A tryptophan near the start of the target chain gives this site its character: a broad aromatic surface with two neighboring arginines close by. The target is a DUF192 domain-containing protein from Methylomonas, and the binder is a nanobody. Residues are numbered sequentially along each chain, not by an antibody scheme.

Target sequence: MALWVSVAADRDSRERGLMHRRELGRREGMLFVYPSARRISIWMKNTLLPLDVLFLDDSGRVVAILDNLPPCRRDPCRVYQMARATKYMLEVNAGFAADNGISIGQALALPEVPYVEE

Starting nanobody: QVKLQESGGGLVQPGGSLRLSCASSVPLSSIDLMGWYRQAPGKQRELVAGIARDGEIDYADSVKGRFTISRDDAKNTVFLQMNSLTTEDTAVYYCNAVVVKNNRWTEYWGQGTQVTVSS

Predicted complex (target, then binder):
């Protein structure tokens, strides 16, 4: 199963993420890429859709899943910080992981991202 | 290696129709996702319509009911039928293919075809 993926590889695109999107296709996602592994912090500020968030190691293996994160339209918005450092994070529609049987330890194919900004 | 060739763009009046074609150099059965993106000047490229190998289709909200994506496997071609066009549909339209093989996700793009909706 494959996704149409937008890549967020710079600070501005990572901060914007899927903010203000009113719809996300069933096979559509956004891959956040950092230049090195870190304990990623996220929030759902200005995110109108519920999302599943998959955290991936350097080889594309799922190491953590936040399922069904609710929208947040106004402050304060909850901050989710991962205990493990990862380089990749994939945002998809809520329910995606369950619907596709995605579990911790599963490897996902990743696009090549030749330029990644701090 | 997948090569994609778009055709069918042009100038059309509001309310008009156009049909875009994207010919693939490989069988569509070897491609996981095919789709159409568009990019207007000063705007980010956006997914307009996509069709998966298993026939699942997605549309952007702004084109639902007006655009139809389809494919002809015998001709290795994906189509975008665009009806009820408005000036907001003016953009360069790009064909996109995604192949997932050997644990690698790879995109291929056409060169783009201009669609201009103007009275």
């Amino acid at each position: 199963m494959a996704l149409w993926v937008s890549v967020a590889a710079d600070r501005d695109s990572r901060e914007r993420g899927l903010m203000h999107r009113r719809e996300l296709g069933r096979r559509e996602g956004m891959l956040f890429v950092y230049p090195s592994a870190r304990r990623i912090s996220i929030w759902m500020k200005n995110t109108l859709l519920p999302l599943d968030v998959l955290f991936l190691d350097d080889s594309g293996r799922v190491v953590a899943i936040l399922d069904n994160l609710p929208p947040c339209r106004r402050d304060p918005c909850r901050v989710y910080q991962m205990a493990r450092a990862t380089k990749y994070m994939l945002e998809v529609n809520a329910g995606f992981a369950a619907d596709n049987g995605i579990s911790i330890g599963q490897a996902l194919a990743l696009p090549e991202v030749p330029y990644v900004e701090e | 290696q997948v090569k994609l060739q778009e055709s069918g763009g042009g100038l059309v009046q509001p309310g008009g129709s156009l049909r875009l074609s994207c010919a693939s150099s490989v069988p569509l059965s070897s491609i996981d996702l095919m789709g159409w993106y568009r990019q207007a000047p000063g705007k980010q490229r956006e997914l307009v319509a996509g069709i998966a190998r298993d026939g699942e289709i997605d549309y952007a909200d702004s084109v639902k009911g007006r655009f139809t994506i389809s494919r002809d496997d015998a001709k290795n071609t994906v189509f975008l039928q665009m009806n009820s066009l408005t000036t907001e549909d003016t953009a360069v339209y790009y064909c996109n293919a995604v192949v997932v093989k050997n644990n690698r996700w790879t995109e291929y793009w056409g060169q783009g075809t201009q669609v201009t909706v103007s009275s």

How each change affected binding was judged from a structure prediction model's own confidence in the interface; structures and outcomes alike were computed, and none was measured.

In the starting model, the binder's Leu33, Tyr37 and Leu47 packed against target Trp4. Its Asp54 and Glu56 formed salt bridges with target Arg27, and Glu56 also reached target Arg26. From the third binding loop, Trp105 lay among target Val5, Ala109 and Pro111, while Arg104 paired with target Glu112. Each design below altered the incumbent, the best version so far.

## Gly50 to Val, Asp54 to Gly

Both mutations fell in the second binding loop. Gly50 only grazed target Trp4, whereas Asp54 held a salt bridge with target Arg27.

Together they were expected to reduce affinity greatly, and the incumbent stayed. The model could not place this variant reliably, so there were no new contacts to read. Glycine at 54 cannot pair with an arginine, and valine adds bulk at 50; either could have contributed.

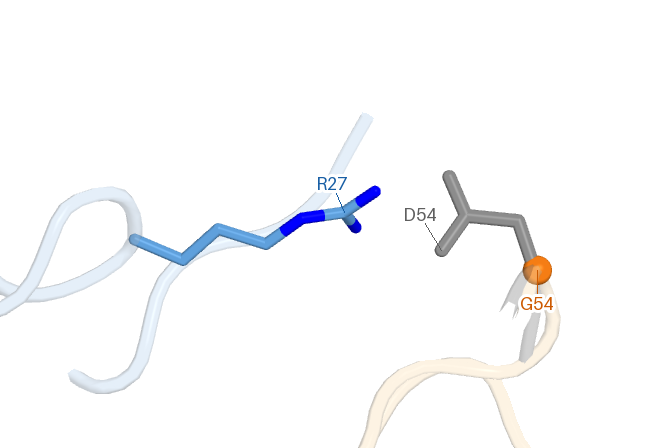
Asp54 to Gly, with the variant laid onto the earlier design's pose: old side chain gray, new residue orange, target Arg27 blue. Dashes in these pictures mark polar contacts in a single prediction; the text goes by what most predictions agree on, which may be fewer bonds.

## Leu33 to Ile, Tyr59 to Ile

Leu33, in the first loop, packed on target Ala2, Leu3 and Trp4. Tyr59 made slight contact with target Glu23.

Predicted affinity fell, and the design was set aside. Ile33 kept all three neighbors, but Ile59 lost touch with the target. Elsewhere, Tyr37 came away from Trp4, Arg104 lost its salt bridge with Glu112, and Trp105 lost its hydrogen bond to the backbone of Leu3. Since position 33 kept its contacts, the drop probably reflects these wider losses, though their origin is unclear.

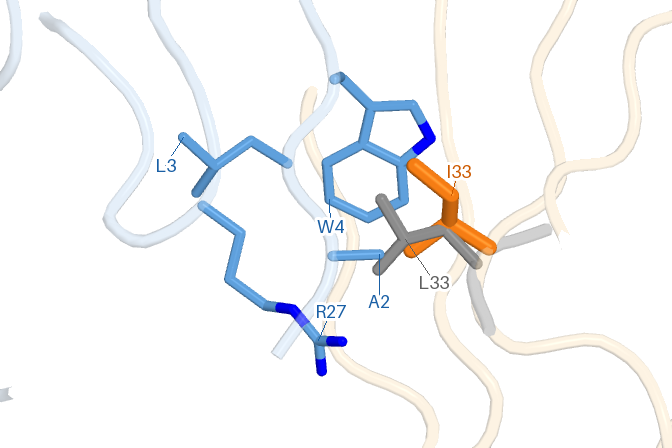
Leu33 to Ile, beside target Ala2, Leu3, Trp4 and Arg27.

## Glu56 to Asp, Ile57 to Thr, Trp105 to Tyr

Glu56 bridged target Arg26 and Arg27, while Ile57 had no steady contact. The side chain of Trp105 hydrogen-bonded to the backbone of target Leu3 and packed on Val5, Ala109 and Pro111.

This combination was expected to enhance affinity, and it became the new incumbent. Asp56 kept both salt bridges, and Thr57 just reached Arg26. The Tyr105 side chain hydrogen-bonded to the backbones of both Leu3 and Val5, and its packing extended to Leu110. Asp58 gained a salt bridge with Arg26 as Asp54 lost its own with Arg27. Tyrosine pairs an aromatic ring with a polar hydroxyl, which may suit this mixed surface, but the three mutations were not tested apart.

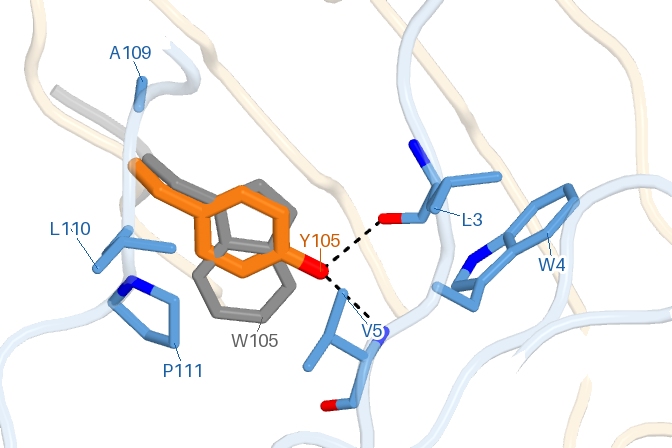
Trp105 to Tyr, among target Leu3, Trp4, Val5, Ala109, Leu110 and Pro111.

## Gly50 to Ile, Asp58 to Tyr, Asn103 to Lys

In the incumbent, Asp58 packed on target Arg26 and formed salt bridges with Arg26 and Arg27. Gly50 lightly touched Trp4, and Asn103 skimmed Leu108 and Ala109.

A steep fall in predicted affinity followed, leaving the incumbent in place. No dependable binding pose emerged. Tyrosine carries no negative charge to offer the arginines, a likely handicap, though the other two mutations may share the blame.

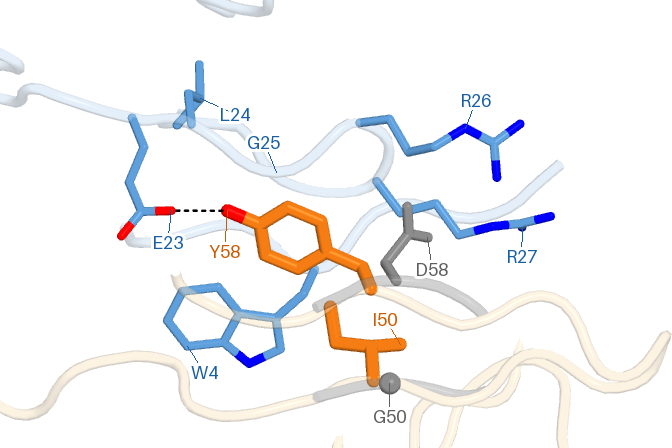
Asp58 to Tyr and Gly50 to Ile, near target Trp4, Glu23, Leu24, Gly25, Arg26 and Arg27.

## Gly35 to Ala, Asp56 to Ala, Val98 to Leu

Asp56 was the charged member of this trio, bridging target Arg26 and Arg27. Gly35 sat at the edge of Trp4, and Val98 made light contact with Leu3 and Trp4.

The design was expected to reduce affinity by a wide margin and was not adopted. Again the model gave no trustworthy placement. Alanine cannot replace the lost negative charge, which plausibly mattered, but the added bulk at 35 and 98 cannot be excluded.

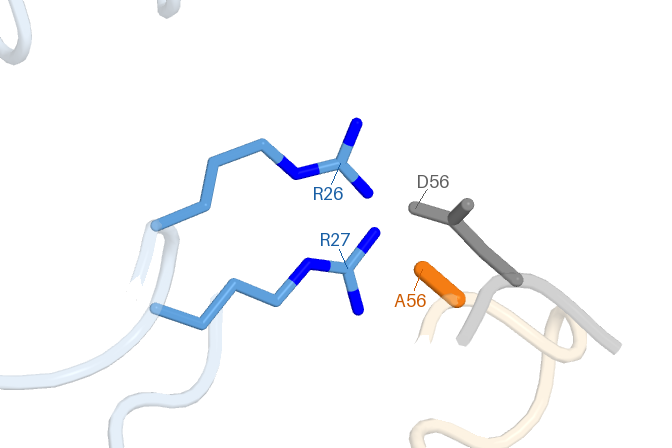
Asp56 to Ala, facing target Arg26 and Arg27.

## Asp58 to Lys, Arg104 to Val

Here Asp58, with its salt bridges to target Arg26 and Arg27, was exchanged for a residue of opposite charge. Arg104 by now only brushed Ala109.

Predicted affinity fell sharply, so the incumbent was kept. Lys58 packed on Trp4 and Glu28 and formed a salt bridge with Glu28, but it also lay near the like-charged Arg21. Asp54 recovered salt bridges with both arginines, yet Tyr37 lost Trp4, Leu47 lost Glu28, and the backbone of Asp61 lost its hydrogen bond to Glu23. Val104 touched Ala109 as lightly as before. A positive charge among arginines is the likeliest problem.

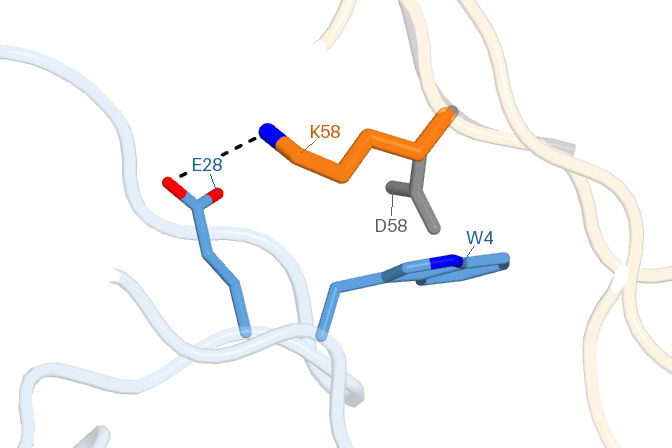
Asp58 to Lys, with the old binder laid onto the new pose, near target Trp4 and Glu28.

## Gly35 to Trp, Asp58 to Val

Gly35, still only grazing target Trp4, was replaced by the largest side chain available. Asp58 again gave up its place against Arg26 and Arg27.

The pair was expected to reduce affinity severely, and neither mutation was carried forward. The binder could not be positioned with confidence. Valine removes the charge that faced the arginines, while tryptophan is far bulkier than glycine; the design does not separate the two effects.

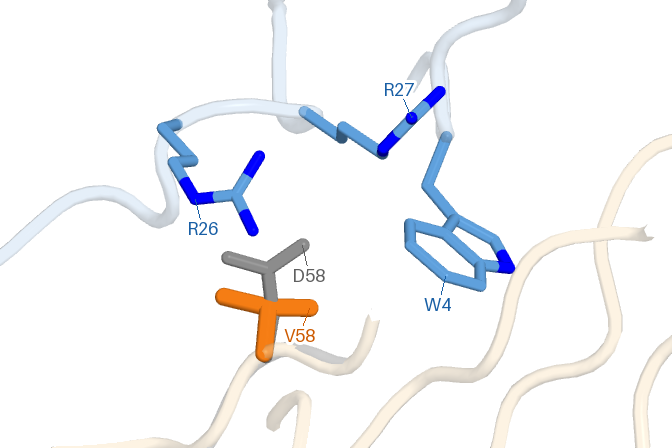
Asp58 to Val, with the variant laid onto the earlier design's pose, near target Trp4, Arg26 and Arg27.

## Asp58 to Glu, Glu107 to Gln

This time Asp58, bridging target Arg26 and Arg27, was swapped for the other acidic residue. Glu107, late in the third loop, hardly met Val5.

Predicted affinity rose, and the design became the incumbent. The Glu58 side chain now hydrogen-bonded to the backbones of Arg26 and Arg27 and packed on Trp4, Gly25 and Arg26. The Gln107 side chain hydrogen-bonded to the backbone of Val5, and Tyr105 added packing on Leu3. Glutamate keeps the negative charge with a longer reach, which may explain part of the gain; the share due to Gln107 is unknown.

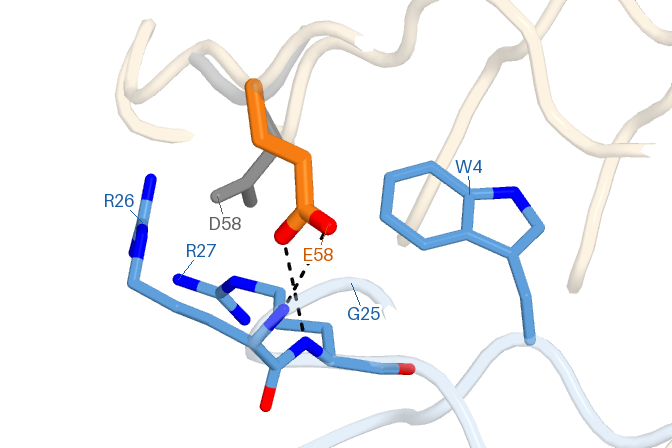
Asp58 to Glu, with target Trp4, Gly25, Arg26 and Arg27.

## Met34 to Ala, Asn103 to Gly

Both old residues were marginal: Met34 just met target Trp4, and Asn103 just met Ala109.

Predicted affinity was essentially unchanged, so the incumbent was retained. Ala34 and Gly103 made the same faint contacts as their predecessors, and Val98 now packed on Trp4. With so little contact at stake, a neutral result is unsurprising.

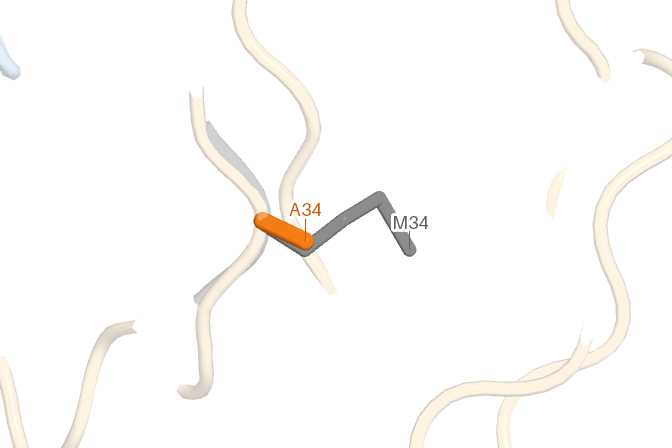
Met34 to Ala, where no target residue lies close enough to be drawn.

## Leu33 to Tyr, Ile51 to His

Leu33 now packed on target Ala2, Leu3, Trp4 and Arg27. Ile51 made only passing contact with Trp4.

A large loss of affinity was predicted, and the incumbent held. The variant had no reliable pose. Tyrosine is larger and more polar than leucine, so it may fit poorly at 33, but histidine at 51 was introduced at the same time.

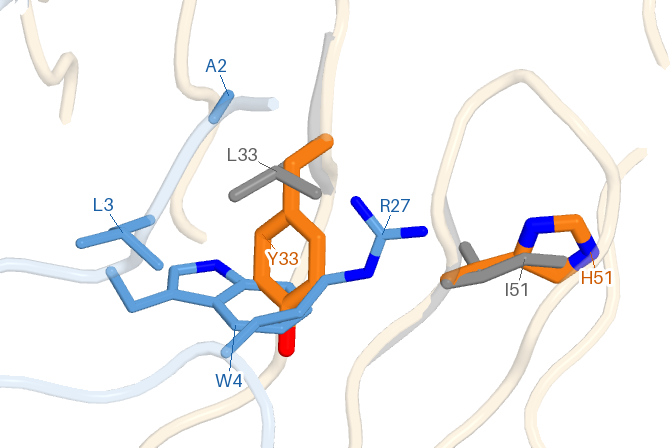
Leu33 to Tyr and Ile51 to His, with the variant laid onto the earlier design's pose, near target Ala2, Leu3, Trp4 and Arg27.

## Tyr59 to Glu, Tyr105 to Arg

Tyr59 sat lightly against target Glu23. The Tyr105 side chain hydrogen-bonded to the backbones of Leu3 and Val5 and packed on Leu3, Val5, Ala109, Leu110 and Pro111.

The design was expected to reduce affinity and went no further. The Arg105 side chain kept the hydrogen bond to Leu3 but not the one to Val5, and its packing shrank to Val5, Ala109 and Pro111, although its backbone paired with that of Leu110. Glu59 had no steady contact, Asp61 no longer packed on Glu23, and Gln107 lost its bond to Val5. Arginine can hydrogen-bond but lacks tyrosine's aromatic ring, a probable disadvantage here.

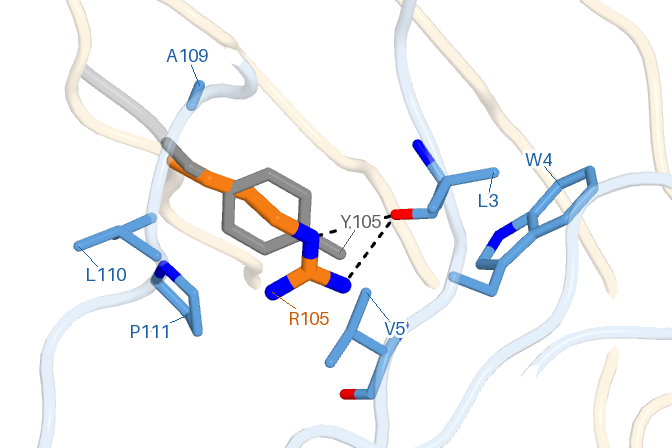
Tyr105 to Arg, near target Leu3, Trp4, Val5, Ala109, Leu110 and Pro111.

## Leu33 to Glu, Tyr105 to Leu

Two central residues changed at once: Leu33, packed around target Trp4, and Tyr105, bound to the backbones of Leu3 and Val5.

Predicted affinity dropped heavily, and the incumbent remained. No credible placement was found. Glutamate puts a charge where a nonpolar side chain had packed, and leucine cannot form tyrosine's side-chain hydrogen bonds; both changes look costly, but they were not isolated.

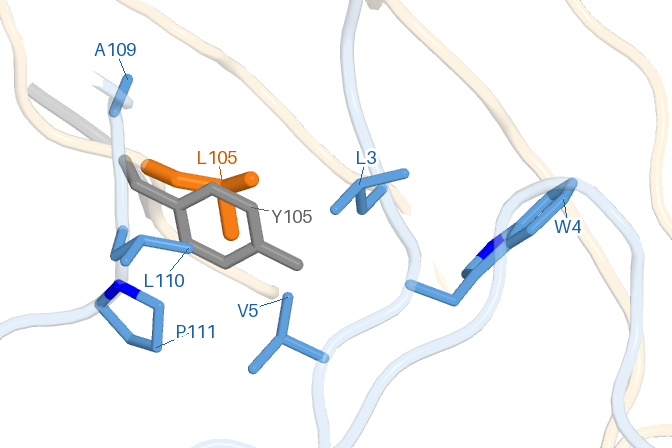
Tyr105 to Leu, with the variant laid onto the earlier design's pose, near target Leu3, Trp4, Val5, Ala109, Leu110 and Pro111.

## Gly50 to Asn, Ala52 to Thr, Glu58 to Leu

Glu58 hydrogen-bonded to the backbones of target Arg26 and Arg27 and packed on Trp4, Gly25 and Arg26. Gly50 and Ala52 made only light contact, with Trp4 and Arg27 respectively.

The trio was expected to reduce affinity drastically and was dropped. The model reached no firm pose. Leucine has neither the charge nor the hydrogen-bonding ability of glutamate, a likely contributor alongside the bulkier residues at 50 and 52.

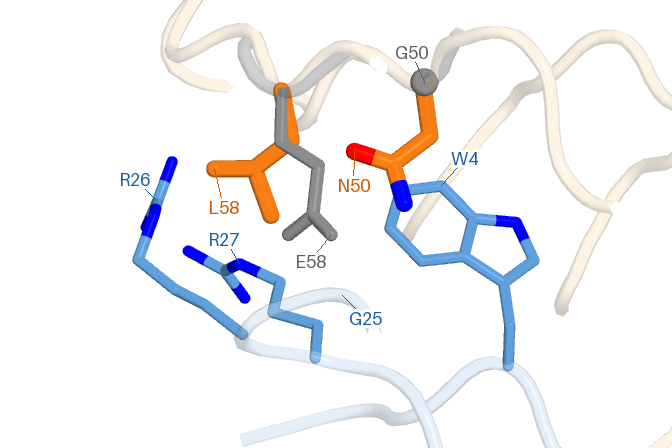
Glu58 to Leu and Gly50 to Asn, with the variant laid onto the earlier design's pose, near target Trp4, Gly25, Arg26 and Arg27.

## Leu33 to Glu, Tyr105 to Ile, Gln107 to Phe

Leu33 and Tyr105 again left their places around target Trp4 and Val5. Gln107, whose side chain hydrogen-bonded to the backbone of Val5, changed with them.

Predicted affinity collapsed, and the incumbent stood. The binder moved to another part of the target. There Glu33 formed a salt bridge with Arg78, Ile105 packed on Leu66 and Met82, and Phe107 packed on Asn68, Leu69, Pro70 and Tyr80. Losing tyrosine's and glutamine's polar groups may have weakened the hold on the original site.

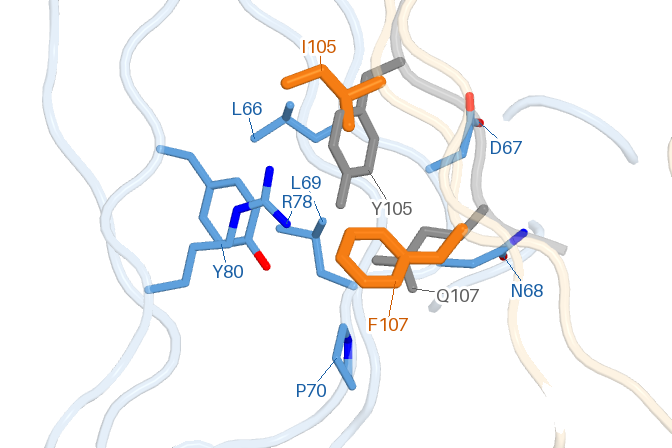
Tyr105 to Ile and Gln107 to Phe, with the old binder laid onto the new pose, near target Leu66, Asp67, Asn68, Leu69, Pro70, Arg78 and Tyr80.

## Gly50 to Leu, Asp54 to Val

Gly50 still touched target Trp4 only lightly, and Asp54 by this stage made just slight contact with Arg27.

The mutations were expected to reduce affinity greatly, so the incumbent was unchanged. The prediction offered no usable pose. As Asp54 had little contact left to lose, the bulk of leucine at 50 is a reasonable suspect, though not a proven one.

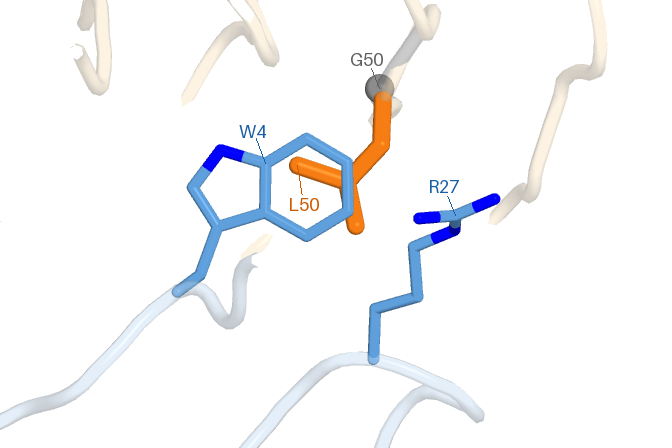
Gly50 to Leu, with the variant laid onto the earlier design's pose, near target Trp4 and Arg27.

## Ala52 to Asp, Val98 to Trp

Ala52 lay at the margin of target Arg27, and Val98 lightly touched Ala2, Leu3 and Trp4.

Despite some new contacts, predicted affinity fell a long way, and the incumbent was kept. Asp52 formed a salt bridge with Arg27, and Trp98 packed on Val5 and Pro111. But Asp32 lost Ala2, Leu33 lost Arg27, and Tyr37 lost Trp4. Tryptophan's size may have disturbed the packing, though the contacts alone do not account for so large a drop.

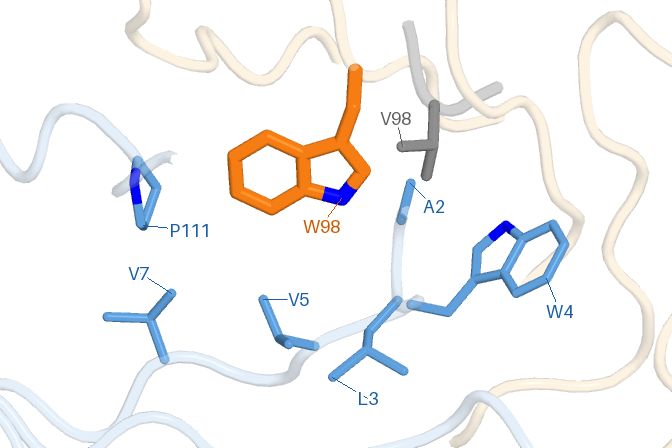
Val98 to Trp, near target Ala2, Leu3, Trp4, Val5, Val7 and Pro111.

## Leu33 to His, Tyr105 to Phe

Leu33 packed on target Ala2, Leu3, Trp4 and Arg27. Tyr105 combined wide packing with side-chain hydrogen bonds to the backbones of Leu3 and Val5.

This pair, too, was expected to reduce affinity markedly, and it was not adopted. The binder shifted on the target. His33 kept only Ala2 and Trp4; Phe105 kept Ala109, Leu110 and Pro111 but lost Leu3 and Val5. Tyr37 and Asn96 also lost their contacts with Trp4. Phenylalanine retains the ring but not the hydroxyl, so the missing hydrogen bonds probably mattered.

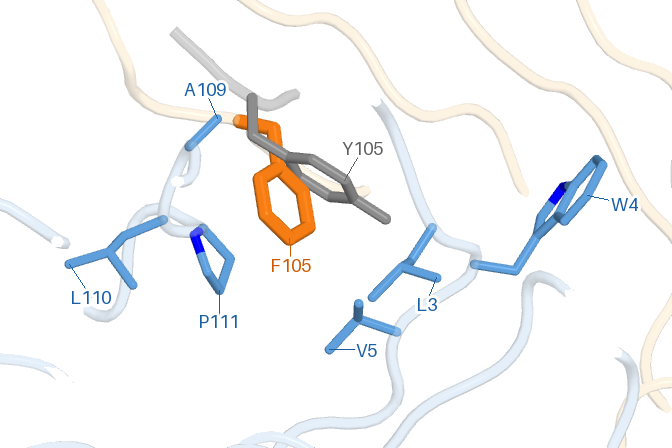
Tyr105 to Phe, near target Leu3, Trp4, Val5, Ala109, Leu110 and Pro111.

## Asn103 to Met, Arg104 to Leu

Two polar residues of the third loop were replaced by nonpolar ones. Asn103 had scarcely touched target Ala109, and Arg104 had scarcely touched Glu112.

Predicted affinity rose, and both mutations were carried forward. Met103 packed on Ala107, Leu108 and Ala109, Leu104 packed on Glu112, and the backbone of Tyr105 paired with that of Leu110. Methionine's nonpolar side chain suits the largely nonpolar stretch it met, a plausible source of the gain, though Leu104 may have helped.

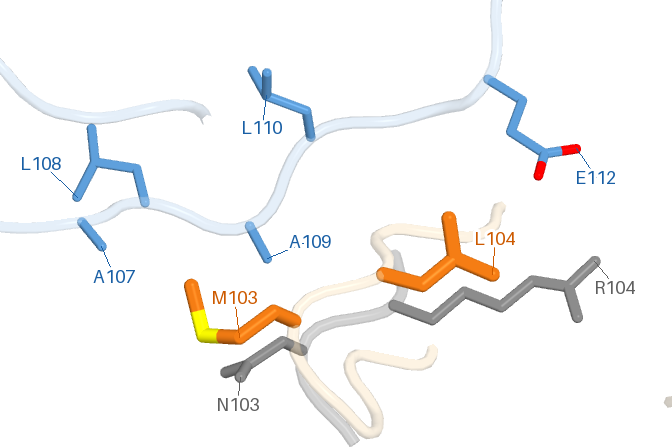
Asn103 to Met and Arg104 to Leu, near target Ala107, Leu108, Ala109, Leu110 and Glu112.

## What this target asks of a binder

This last design was the overall best, with a predicted affinity far above that of the starting nanobody.

Final nanobody: QVKLQESGGGLVQPGGSLRLSCASSVPLSSIDLMGWYRQAPGKQRELVAGIARDGDTEYADSVKGRFTISRDDAKNTVFLQMNSLTTEDTAVYYCNAVVVKNMLYTQYWGQGTQVTVSS

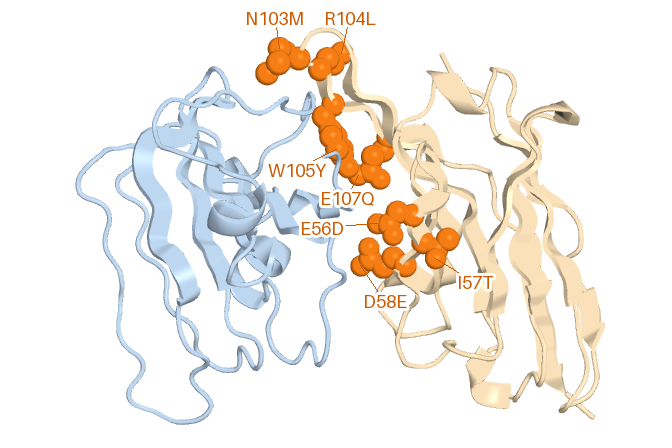
The whole final complex, target pale blue and binder pale orange, with side chains that differ from the start shown as orange spheres.

The predictions favor a nonpolar center around target Trp4, with leucine at binder position 33 and Tyr37 and Leu47 beside it. Isoleucine, tyrosine, glutamate and histidine at 33 all came with lower predicted affinity, though always with another mutation.

Facing target Arg26 and Arg27, they favor acidic side chains at 56 and 58. Aspartate served at 56 and glutamate at 58, while uncharged or positive replacements accompanied large losses.

Position 105 appears to need both an aromatic ring and a hydrogen-bonding group. Tyrosine supplied both; arginine, leucine, isoleucine and phenylalanine each lacked at least one. Glutamine at 107 adds a predicted hydrogen bond to the backbone of target Val5, and nonpolar residues at 103 and 104 suit the stretch from Ala107 to Ala109 and neighboring Glu112.

The predictions advise against replacing Gly50 or Gly35, or enlarging Ala52 or Val98. Every such design fared much worse, but since none of these mutations was tried alone, that advice remains provisional.